# Mutating a minibinder against a GIN domain protein

The target was an auto-transporter adhesin head GIN domain-containing protein from Flavobacteriia.

Target sequence: MKYLQLVLTILMMGIFSQSFSQDFHASTTKVEYEAGSLKLTAKFFTEDLEKAVGASAASKSDFDNKARSYSSSRLTLKVNGSLIGLTYVGSQTTDKSTRLYFKADNVAGINDIEIKNAMLTEIFADQQNLVTFDVNGVRKSFTAKKGDESGKVTF

Starting binder sequence: MERDYEPSEAYLERVSDFLEDLLRSGLVPADENDPDFRYVADPLFEGLPPERRRERIAEILAAVA

Backbone model:
């Protein structure tokens, strides 16, 4: 019996098994504008977010520090052409989901928002980041993915 | 791309949670017969038998009602 051929056969069977396995990699981010403030709620599957951030959500302080760093260059907004300063407010984990909260105060007269959402696209090529906007009574959406992570929405 | 077998429960839980978010945001109409709903939902539940798909969708719609 040729052990190399057996090992290669087992490896190929394992590869095919993984080909039939599937995960769903997605997030949702809600962008809301109320009383001059923008609020972002970004919801992830906890396991996926922990992998990207490199910290357990159960280690709250460590997780928040790393999630703040991780998100700072990956989730950004421009309002009327100008980059705004998003403040990381915190996180909340319930069951299998983790929410990250961001805000920007004193944002006047929104005509357009350009969002970059590159969260988790570096570790999951199939990551789909849905962004929904509820601004000035106008609702719009944008889906960010690897290679197409920025979009501009007018209101 | 059509699947050759039924999706796992873990996958369905994630997809259901995502579709609930879309429904709550108002991006997708909460009407399983609406073409816009089906455009979004049909690919998410690919490979799930029609009866199981209808049951899952009914649960999702009830959860967001």
């Amino acid at each position: 019996m040729k052990y190399l051929q057996l090992v290669l056969t087992i490896l190929m069977m394992g590869i095919f098994s993984q080909s039939f396995s599937q995960d769903f990699h997605a997030s949702t981010t809600k962008v809301e504008y109320e009383a001059g403030s923008l609020k972002l709620t970004a919801k992830f599957f906890t396991e996926d977010l922990e992998k990207a951030v490199g910290a357990s959500a159960a280690s709250k302080s460590d997780f928040d520090n790393k999630a703040r760093s991780y998100s700072s260059s990956r989730l950004t907004l421009k309002v009327n052409g100008s980059l705004i300063g998003l403040t990381y407010v915190g996180s909340q984990t319930t069951d299998k989901s983790t929410r990250l909260y961001f805000k920007a105060d004193n944002v006047a007269g929104i005509n357009d928002i350009e969002i970059k959402n590159a969260m988790l696209t570096e570790i999951f090529a199939d990551q789909q980041n849905l962004v929904t906007f509820d601004v000035n009574g106008v609702r719009k959406s944008f889906t960010a993915k690897k290679g197409d992570e920025s979009g501009k929405v007018t209101f | 791309m059509e699947r050759d077998y039924e999706p796992s429960e873990a996958y369905l839980e994630r997809v259901s949670d995502f579709l609930e978010d879309l429904l709550r945001s108002g991006l997708v109409p909460a009407d399983e017969n609406d073409p816009d709903f089906r455009y979004v939902a049909d690919p998410l539940f690919e490979g799930l038998p029609p009866e199981r798909r209808r049951e899952r969708i009914a649960e999702i719609l009830a959860a967001v009602a």

All structures and effects on binding were computed, and none was tested experimentally.

## Valine in place of Phe18, tyrosine in place of Ser25

In the starting binder, our first parent, Phe18 lay against target Phe24, Ala26 and Thr28, while Ser25's backbone hydrogen-bonded to target Arg139. With both mutations, the binder was predicted to bind far more loosely. No reliable pose emerged. Losing the aromatic ring may have hurt, but we could not separate the two changes.

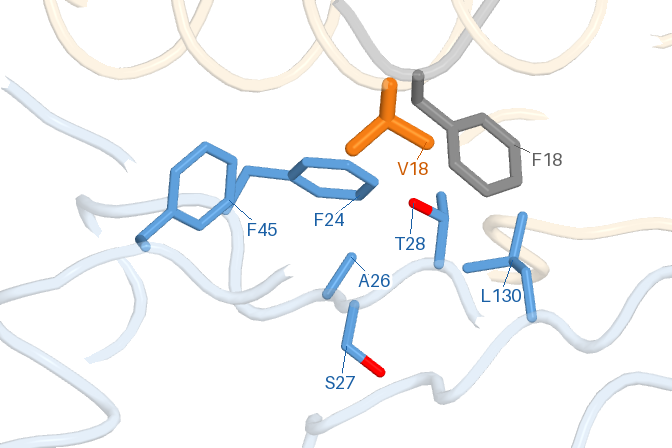
Valine (orange) in place of binder Phe18 (gray), with target residues including Phe24, Ala26 and Thr28 in blue. Throughout, dashed lines are the polar contacts of just the one model drawn; the text counts only contacts that most of the models share.

## Asparagine in place of Glu13, proline in place of Leu44

The parent's Glu13 formed a salt bridge with target Lys96, and its Leu44 rested on target Phe24. The prediction marked this pair as strongly affinity-reducing. The mutant could not be placed with confidence, perhaps because asparagine removed a charge while proline disturbed the second helix.

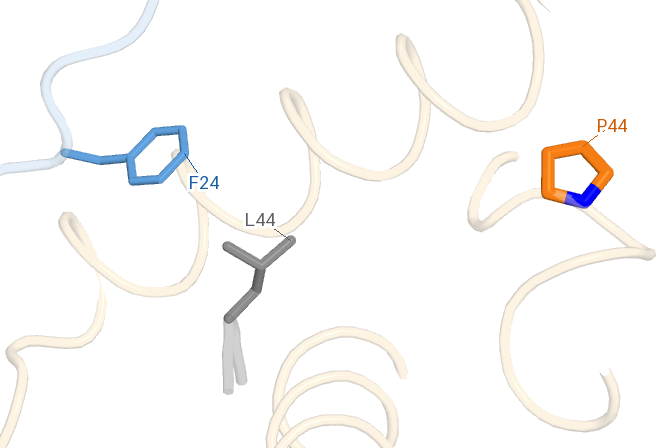
Proline in place of Leu44, laid onto the parent's pose near target Phe24.

## Alanine in place of Leu27

Leu27 reached from a binder loop to target Leu130. Trimming it was, by the modeling, probably a neutral change, and the parent stayed. The binder shifted and alanine grazed target Ser141, suggesting that the leucine contact was dispensable.

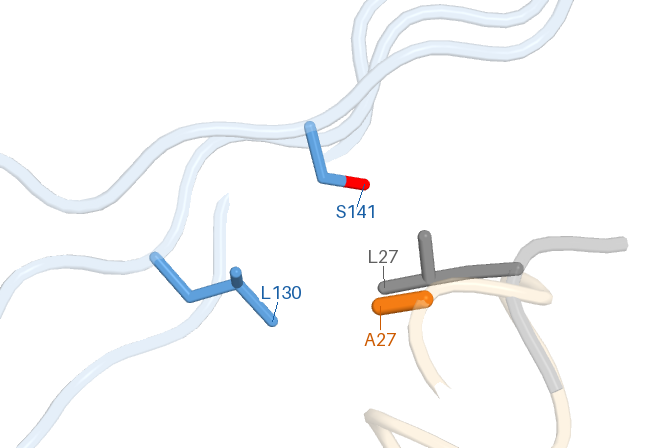
Alanine in place of Leu27, with target Leu130 and Ser141.

## Valine in place of Tyr5, tryptophan in place of Gly26, phenylalanine in place of Leu44

In the parent, Tyr5 had no lasting contact, Gly26 brushed target Arg139, and Leu44 met target Phe24. Once all three were replaced, predicted binding was much weaker. There was no dependable pose, though bulky tryptophan may have strained a loop that relied on glycine's flexibility.

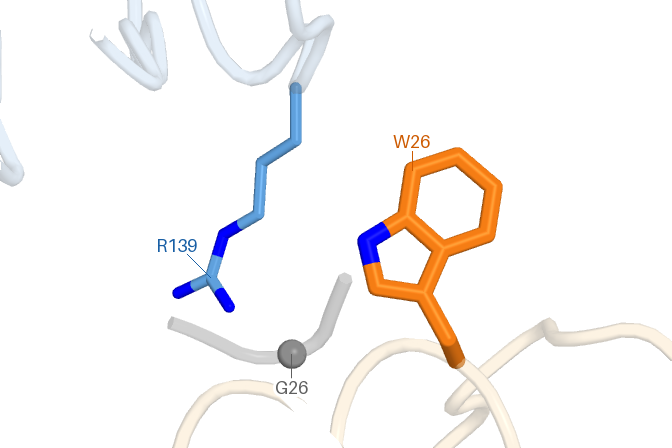
Tryptophan in place of Gly26, laid onto the parent's pose near target Arg139.

## Tyrosine in place of Phe18, valine in place of Leu27

Binder Phe18, remember, covered target Phe24, Ala26 and Thr28, and Leu27 touched target Leu130. This mutant was computed to be affinity-enhancing and became the parent. Tyrosine kept the ring's contacts, while valine skimmed target Leu130, Thr132 and Ser141. Those contacts did not explain the gain, and neither mutation could claim it alone.

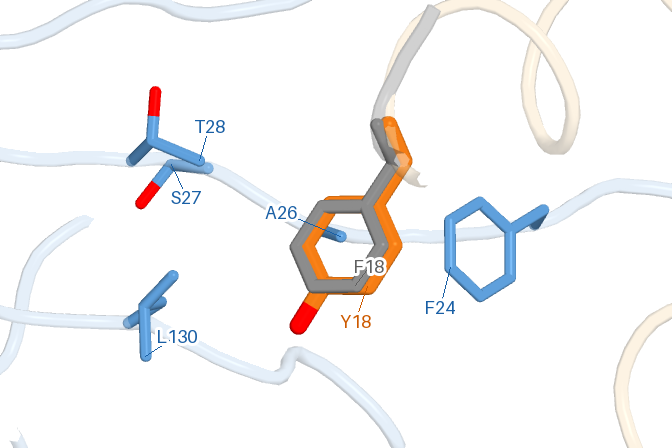
Tyrosine in place of Phe18, with target Phe24, Ala26, Thr28 and Leu130.

## Asparagine in place of Arg3, glutamate in place of Leu22

Binder Arg3 had no regular partner, whereas Leu22, on the first helix, leaned on target Leu130. The modeling indicated a probably much worse binder. Glutamate reached target Thr28 and Lys43 in a shifted pose, and binder Asp17 switched from target Lys43 to Lys96. A charge at this hydrophobic position plausibly pulled the helix out of register.

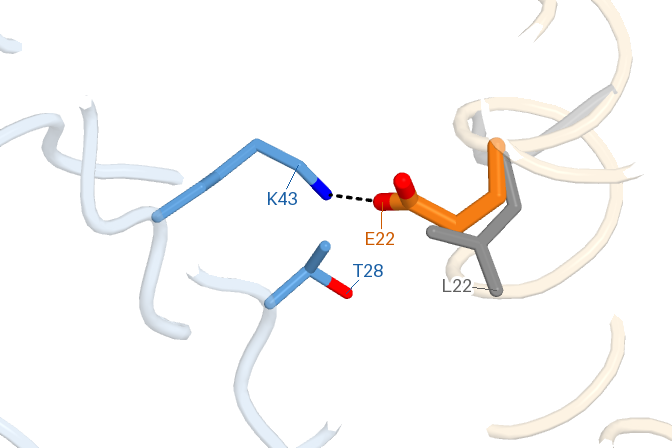
Glutamate in place of Leu22 near target Thr28 and Lys43, with the parent laid onto the new pose.

## Arginine in place of Asp21

The parent's Asp21 touched target Thr28 and formed a salt bridge with target Lys43. With arginine there, the binder was expected to hold far more loosely. No trustworthy pose remained, likely because attraction to the lysine had become repulsion.

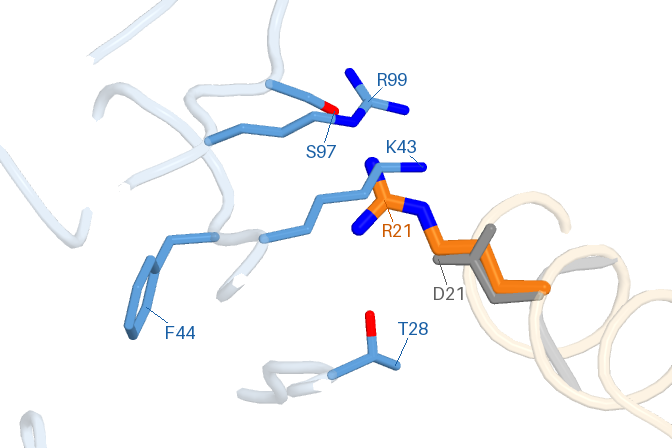
Arginine in place of Asp21, laid onto the parent's pose near target Thr28, Lys43 and Arg99.

## Serine in place of Ala10

Ala10, early in the binder's first helix, made no consistent contact. The mutation came out as affinity-enhancing in the prediction and was carried forward. Serine hydrogen-bonded to target Asp23. As the pose adjusted, that aspartate also gained a backbone hydrogen bond from binder Tyr11 and a salt bridge with binder Arg14. One small hydroxyl seemed to organize a whole polar network.

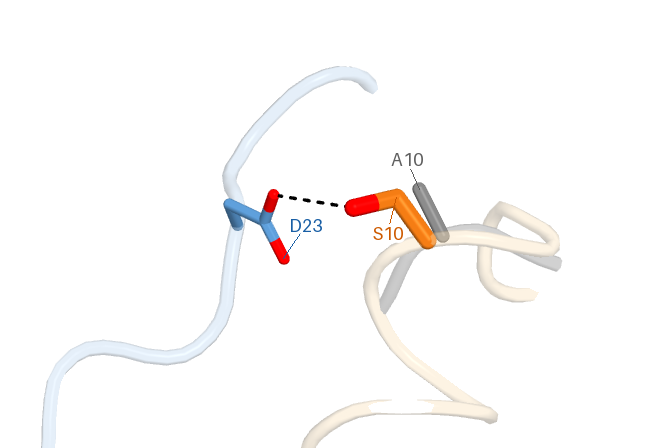
Serine in place of Ala10 beside target Asp23, with the parent laid onto the new pose.

## Methionine in place of Leu22, alanine in place of Asp36

Binder Leu22 sat against target Leu130, while Asp36, in the second helix, had no stable contact. The computed verdict was probably a far poorer binder. Methionine still met Leu130, but the pose moved, and target Phe24 exchanged binder Leu44 for binder Tyr39. That rearrangement may have been costly, whichever mutation caused it.

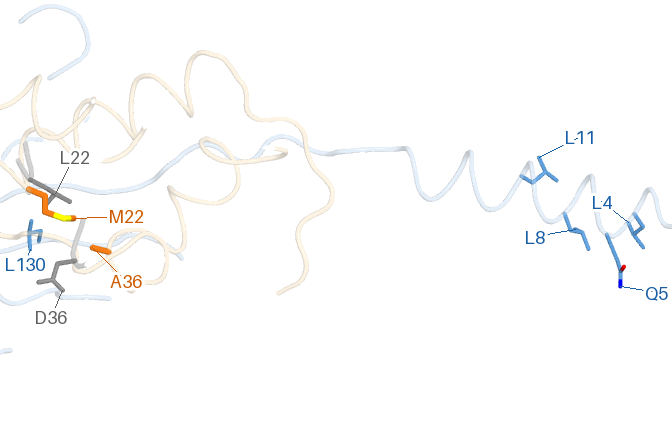
Methionine in place of Leu22 and alanine in place of Asp36, with target Leu4, Gln5, Leu8, Leu11 and Leu130.

## Aspartate in place of Arg14, alanine in place of Val15, lysine in place of Glu46

Binder Arg14 bridged target Asp23 and Asp48, lay against target Phe24 and Phe45, and hydrogen-bonded to Phe24's backbone. Binder Val15 also touched Phe24; Glu46 had no steady partner. With these mutations, predicted binding fell sharply and the pose became uncertain. An acid between two target aspartates was the likeliest culprit.

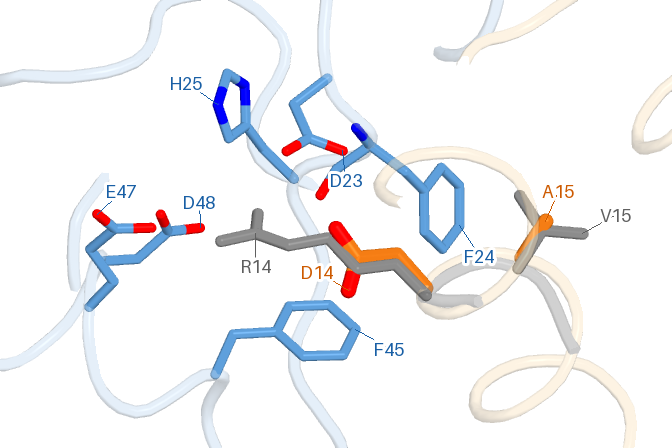
Aspartate in place of Arg14 and alanine in place of Val15, laid onto the parent's pose near target Asp23, Phe24 and Asp48.

## Tryptophan in place of Tyr5, leucine in place of Asp17

In this parent, Tyr5 rested on target Phe20, and Asp17 paired with target Lys43. The mutations were predicted to be severely affinity-reducing. The binder moved, tryptophan only brushed target Gln22, and leucine found no partner. New contacts elsewhere apparently could not repay the lost packing and salt bridge.

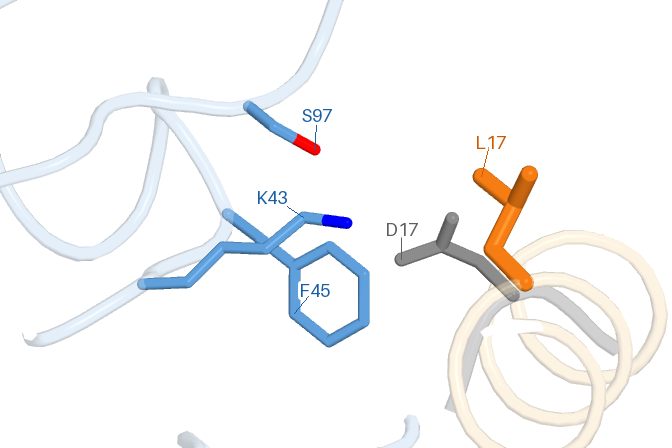
Leucine in place of Asp17, with target Lys43, Phe45 and Ser97.

## Alanine in place of Val15, leucine in place of Ser25, arginine in place of Tyr39

On the binder, Val15 contacted target Phe24, Ser25 now only grazed target Thr132 and Arg139, and Tyr39 lacked a lasting contact. This mutant was modeled as probably a better binder and became the parent.

Alanine still touched Phe24, and the arginine stayed unengaged. In a shifted pose, leucine spread over target Thr28, Lys30 and Thr132, its backbone hydrogen-bonding to Arg139. Binder Tyr18 also reached target Leu130, and binder Val27 settled against Thr132. Broader packing plausibly helped, though no mutation was tested alone.

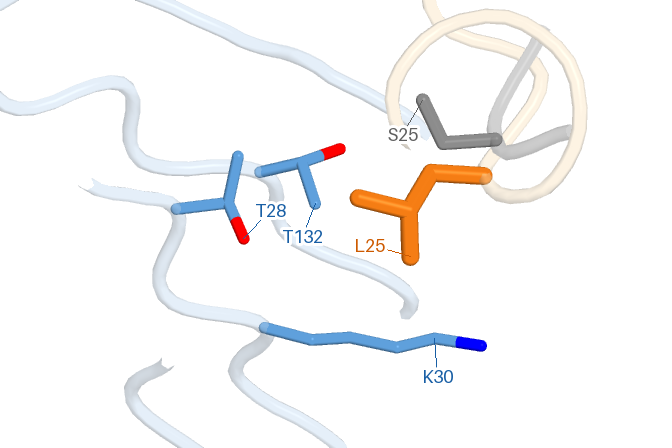
Leucine in place of Ser25, with target Thr28, Lys30 and Thr132.

## Aspartate in place of Glu13, phenylalanine in place of Arg14, proline in place of Val27

The parent's Glu13 paired with target Lys96, its Arg14 with target Asp23 and Asp48, and its Val27 touched target Thr132. Once these changed, the binder was predicted to bind far less tightly. No convincing pose survived. Phenylalanine could not supply arginine's polar bonds, although the other mutations may have contributed.

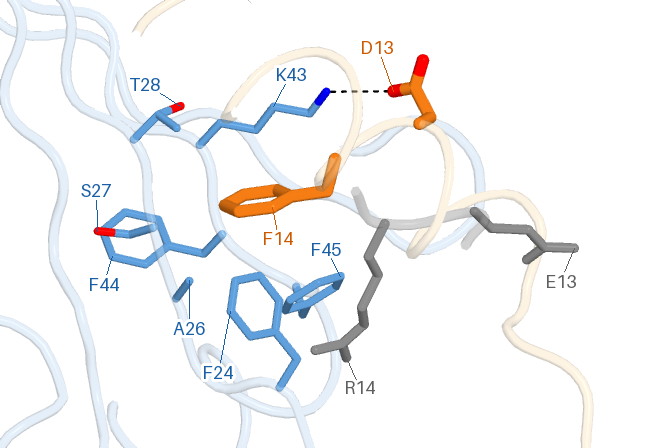
Phenylalanine in place of Arg14 and aspartate in place of Glu13, with target Phe24, Lys43 and Phe45.

## Glutamate in place of Leu44

Leu44 linked the binder's second helix to target Phe24. This lone mutation was computed to be heavily affinity-reducing. Glutamate made no steady contact, and as the pose slid, binder Tyr18 left target Leu130 and binder Leu25 left target Thr132. The leucine had apparently braced the wider interface.

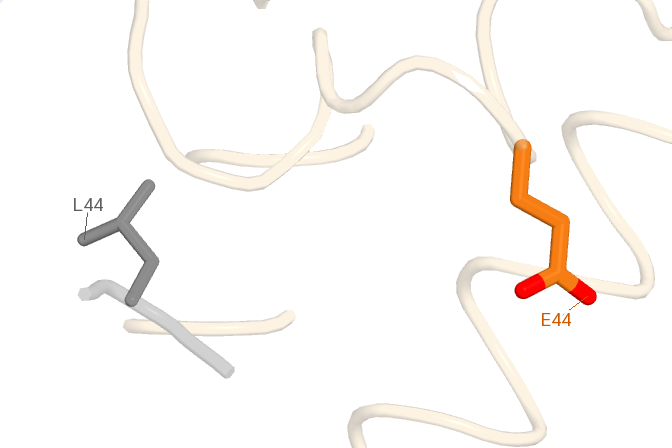
Glutamate in place of Leu44, with the parent laid onto the new pose and no target residue close enough to draw.

## Arginine in place of Asp21, on the current parent

Binder Asp21 still paired with target Lys43. By prediction, the mutant was probably a much weaker binder. This time there was a pose to inspect: arginine touched target Thr28 but sat near the positive target Arg99, and binder Ala15, Tyr18 and Leu25 lost contacts. Both attempts suggested that this site preferred a negative charge.

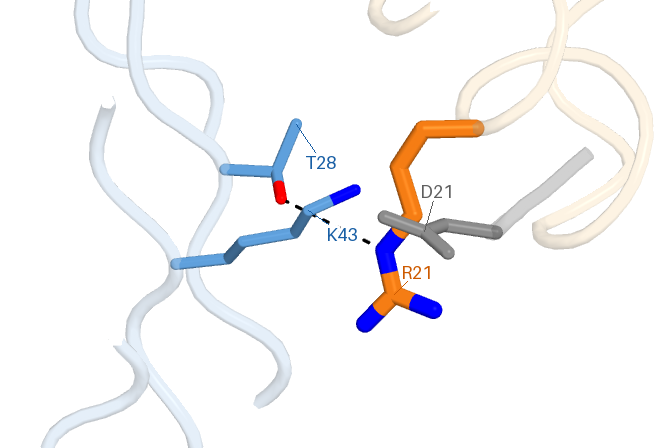
Arginine in place of Asp21, with target Thr28 and Lys43.

## Proline in place of Ala30, tyrosine in place of Glu46

Neither of these binder loop residues consistently touched the target. With both replaced, the binder was expected to bind about as before, so the parent stayed. The new residues were equally unengaged, which probably explained the tolerance, although binder Val27 lost its contact with target Thr132.

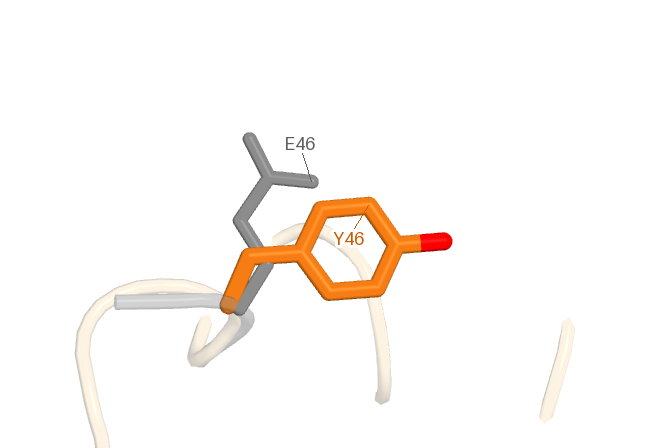
Tyrosine in place of Glu46, with no target residue near enough to show.

## Isoleucine in place of Arg14

Here binder Arg14, which engaged target Asp23, Phe24, Phe45 and Asp48, changed alone. The prediction classed the mutation as sharply affinity-reducing, and it gave no reliable pose. Hydrophobic bulk apparently could not replace arginine's reach, charge and hydrogen bonding.

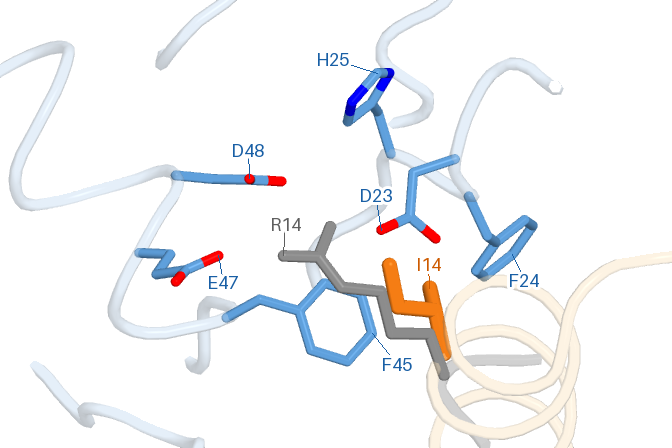
Isoleucine in place of Arg14, laid onto the parent's pose near target Asp23, Phe24, Phe45 and Asp48.

## Aspartate in place of both Tyr11 and Glu13

Binder Tyr11 covered target Asp23 and Phe24, and binder Glu13 reached target Lys96. The modeling pointed to a probably far worse binder. The new Asp11 faced the like charge of Asp23, the shorter Asp13 lost the lysine, and binder Ser10 and Leu25 lost their hydrogen bonds. Repulsion and insufficient reach may both have mattered.

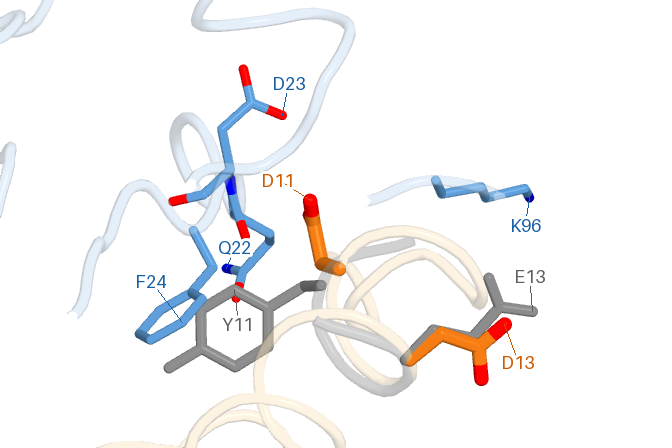
Aspartate in place of Tyr11 and Glu13, with target Gln22, Asp23, Phe24 and Lys96.

## What the predictions favored

The best design carried serine in place of Ala10, alanine in place of Val15, tyrosine in place of Phe18, leucine in place of Ser25, valine in place of Leu27 and arginine in place of Tyr39. It was predicted to bind far better than the starting binder, with a confidently modeled interface.

Final sequence: MERDYEPSESYLERASDYLEDLLRLGVVPADENDPDFRRVADPLFEGLPPERRRERIAEILAAVA

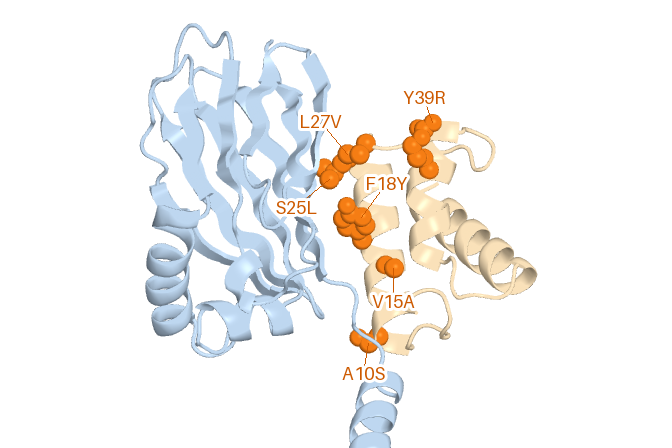
The final complex, with the target pale blue, the binder pale orange and side chains that differ from the start as orange spheres.

The predictions favored a first helix that matched the target's charges. That meant arginine at binder position 14 between target Asp23 and Asp48, a small hydrogen-bond donor at 10, aspartates at 17 and 21 for target Lys43, and glutamate at 13 for target Lys96.

They also favored continuous packing: aromatic rings at binder positions 11 and 18 and leucine at 44 around target Phe24, leucine at 22 against target Leu130, and leucine at 25 across target Thr28, Lys30 and Thr132. Small side chains sufficed at 15 and 27.

The clearest things to avoid, each shown by a single mutation, were losing the binder's Arg14, reversing the charge at 21 and putting an acid at 44. Combined mutations also cautioned against acids at 11 and 22.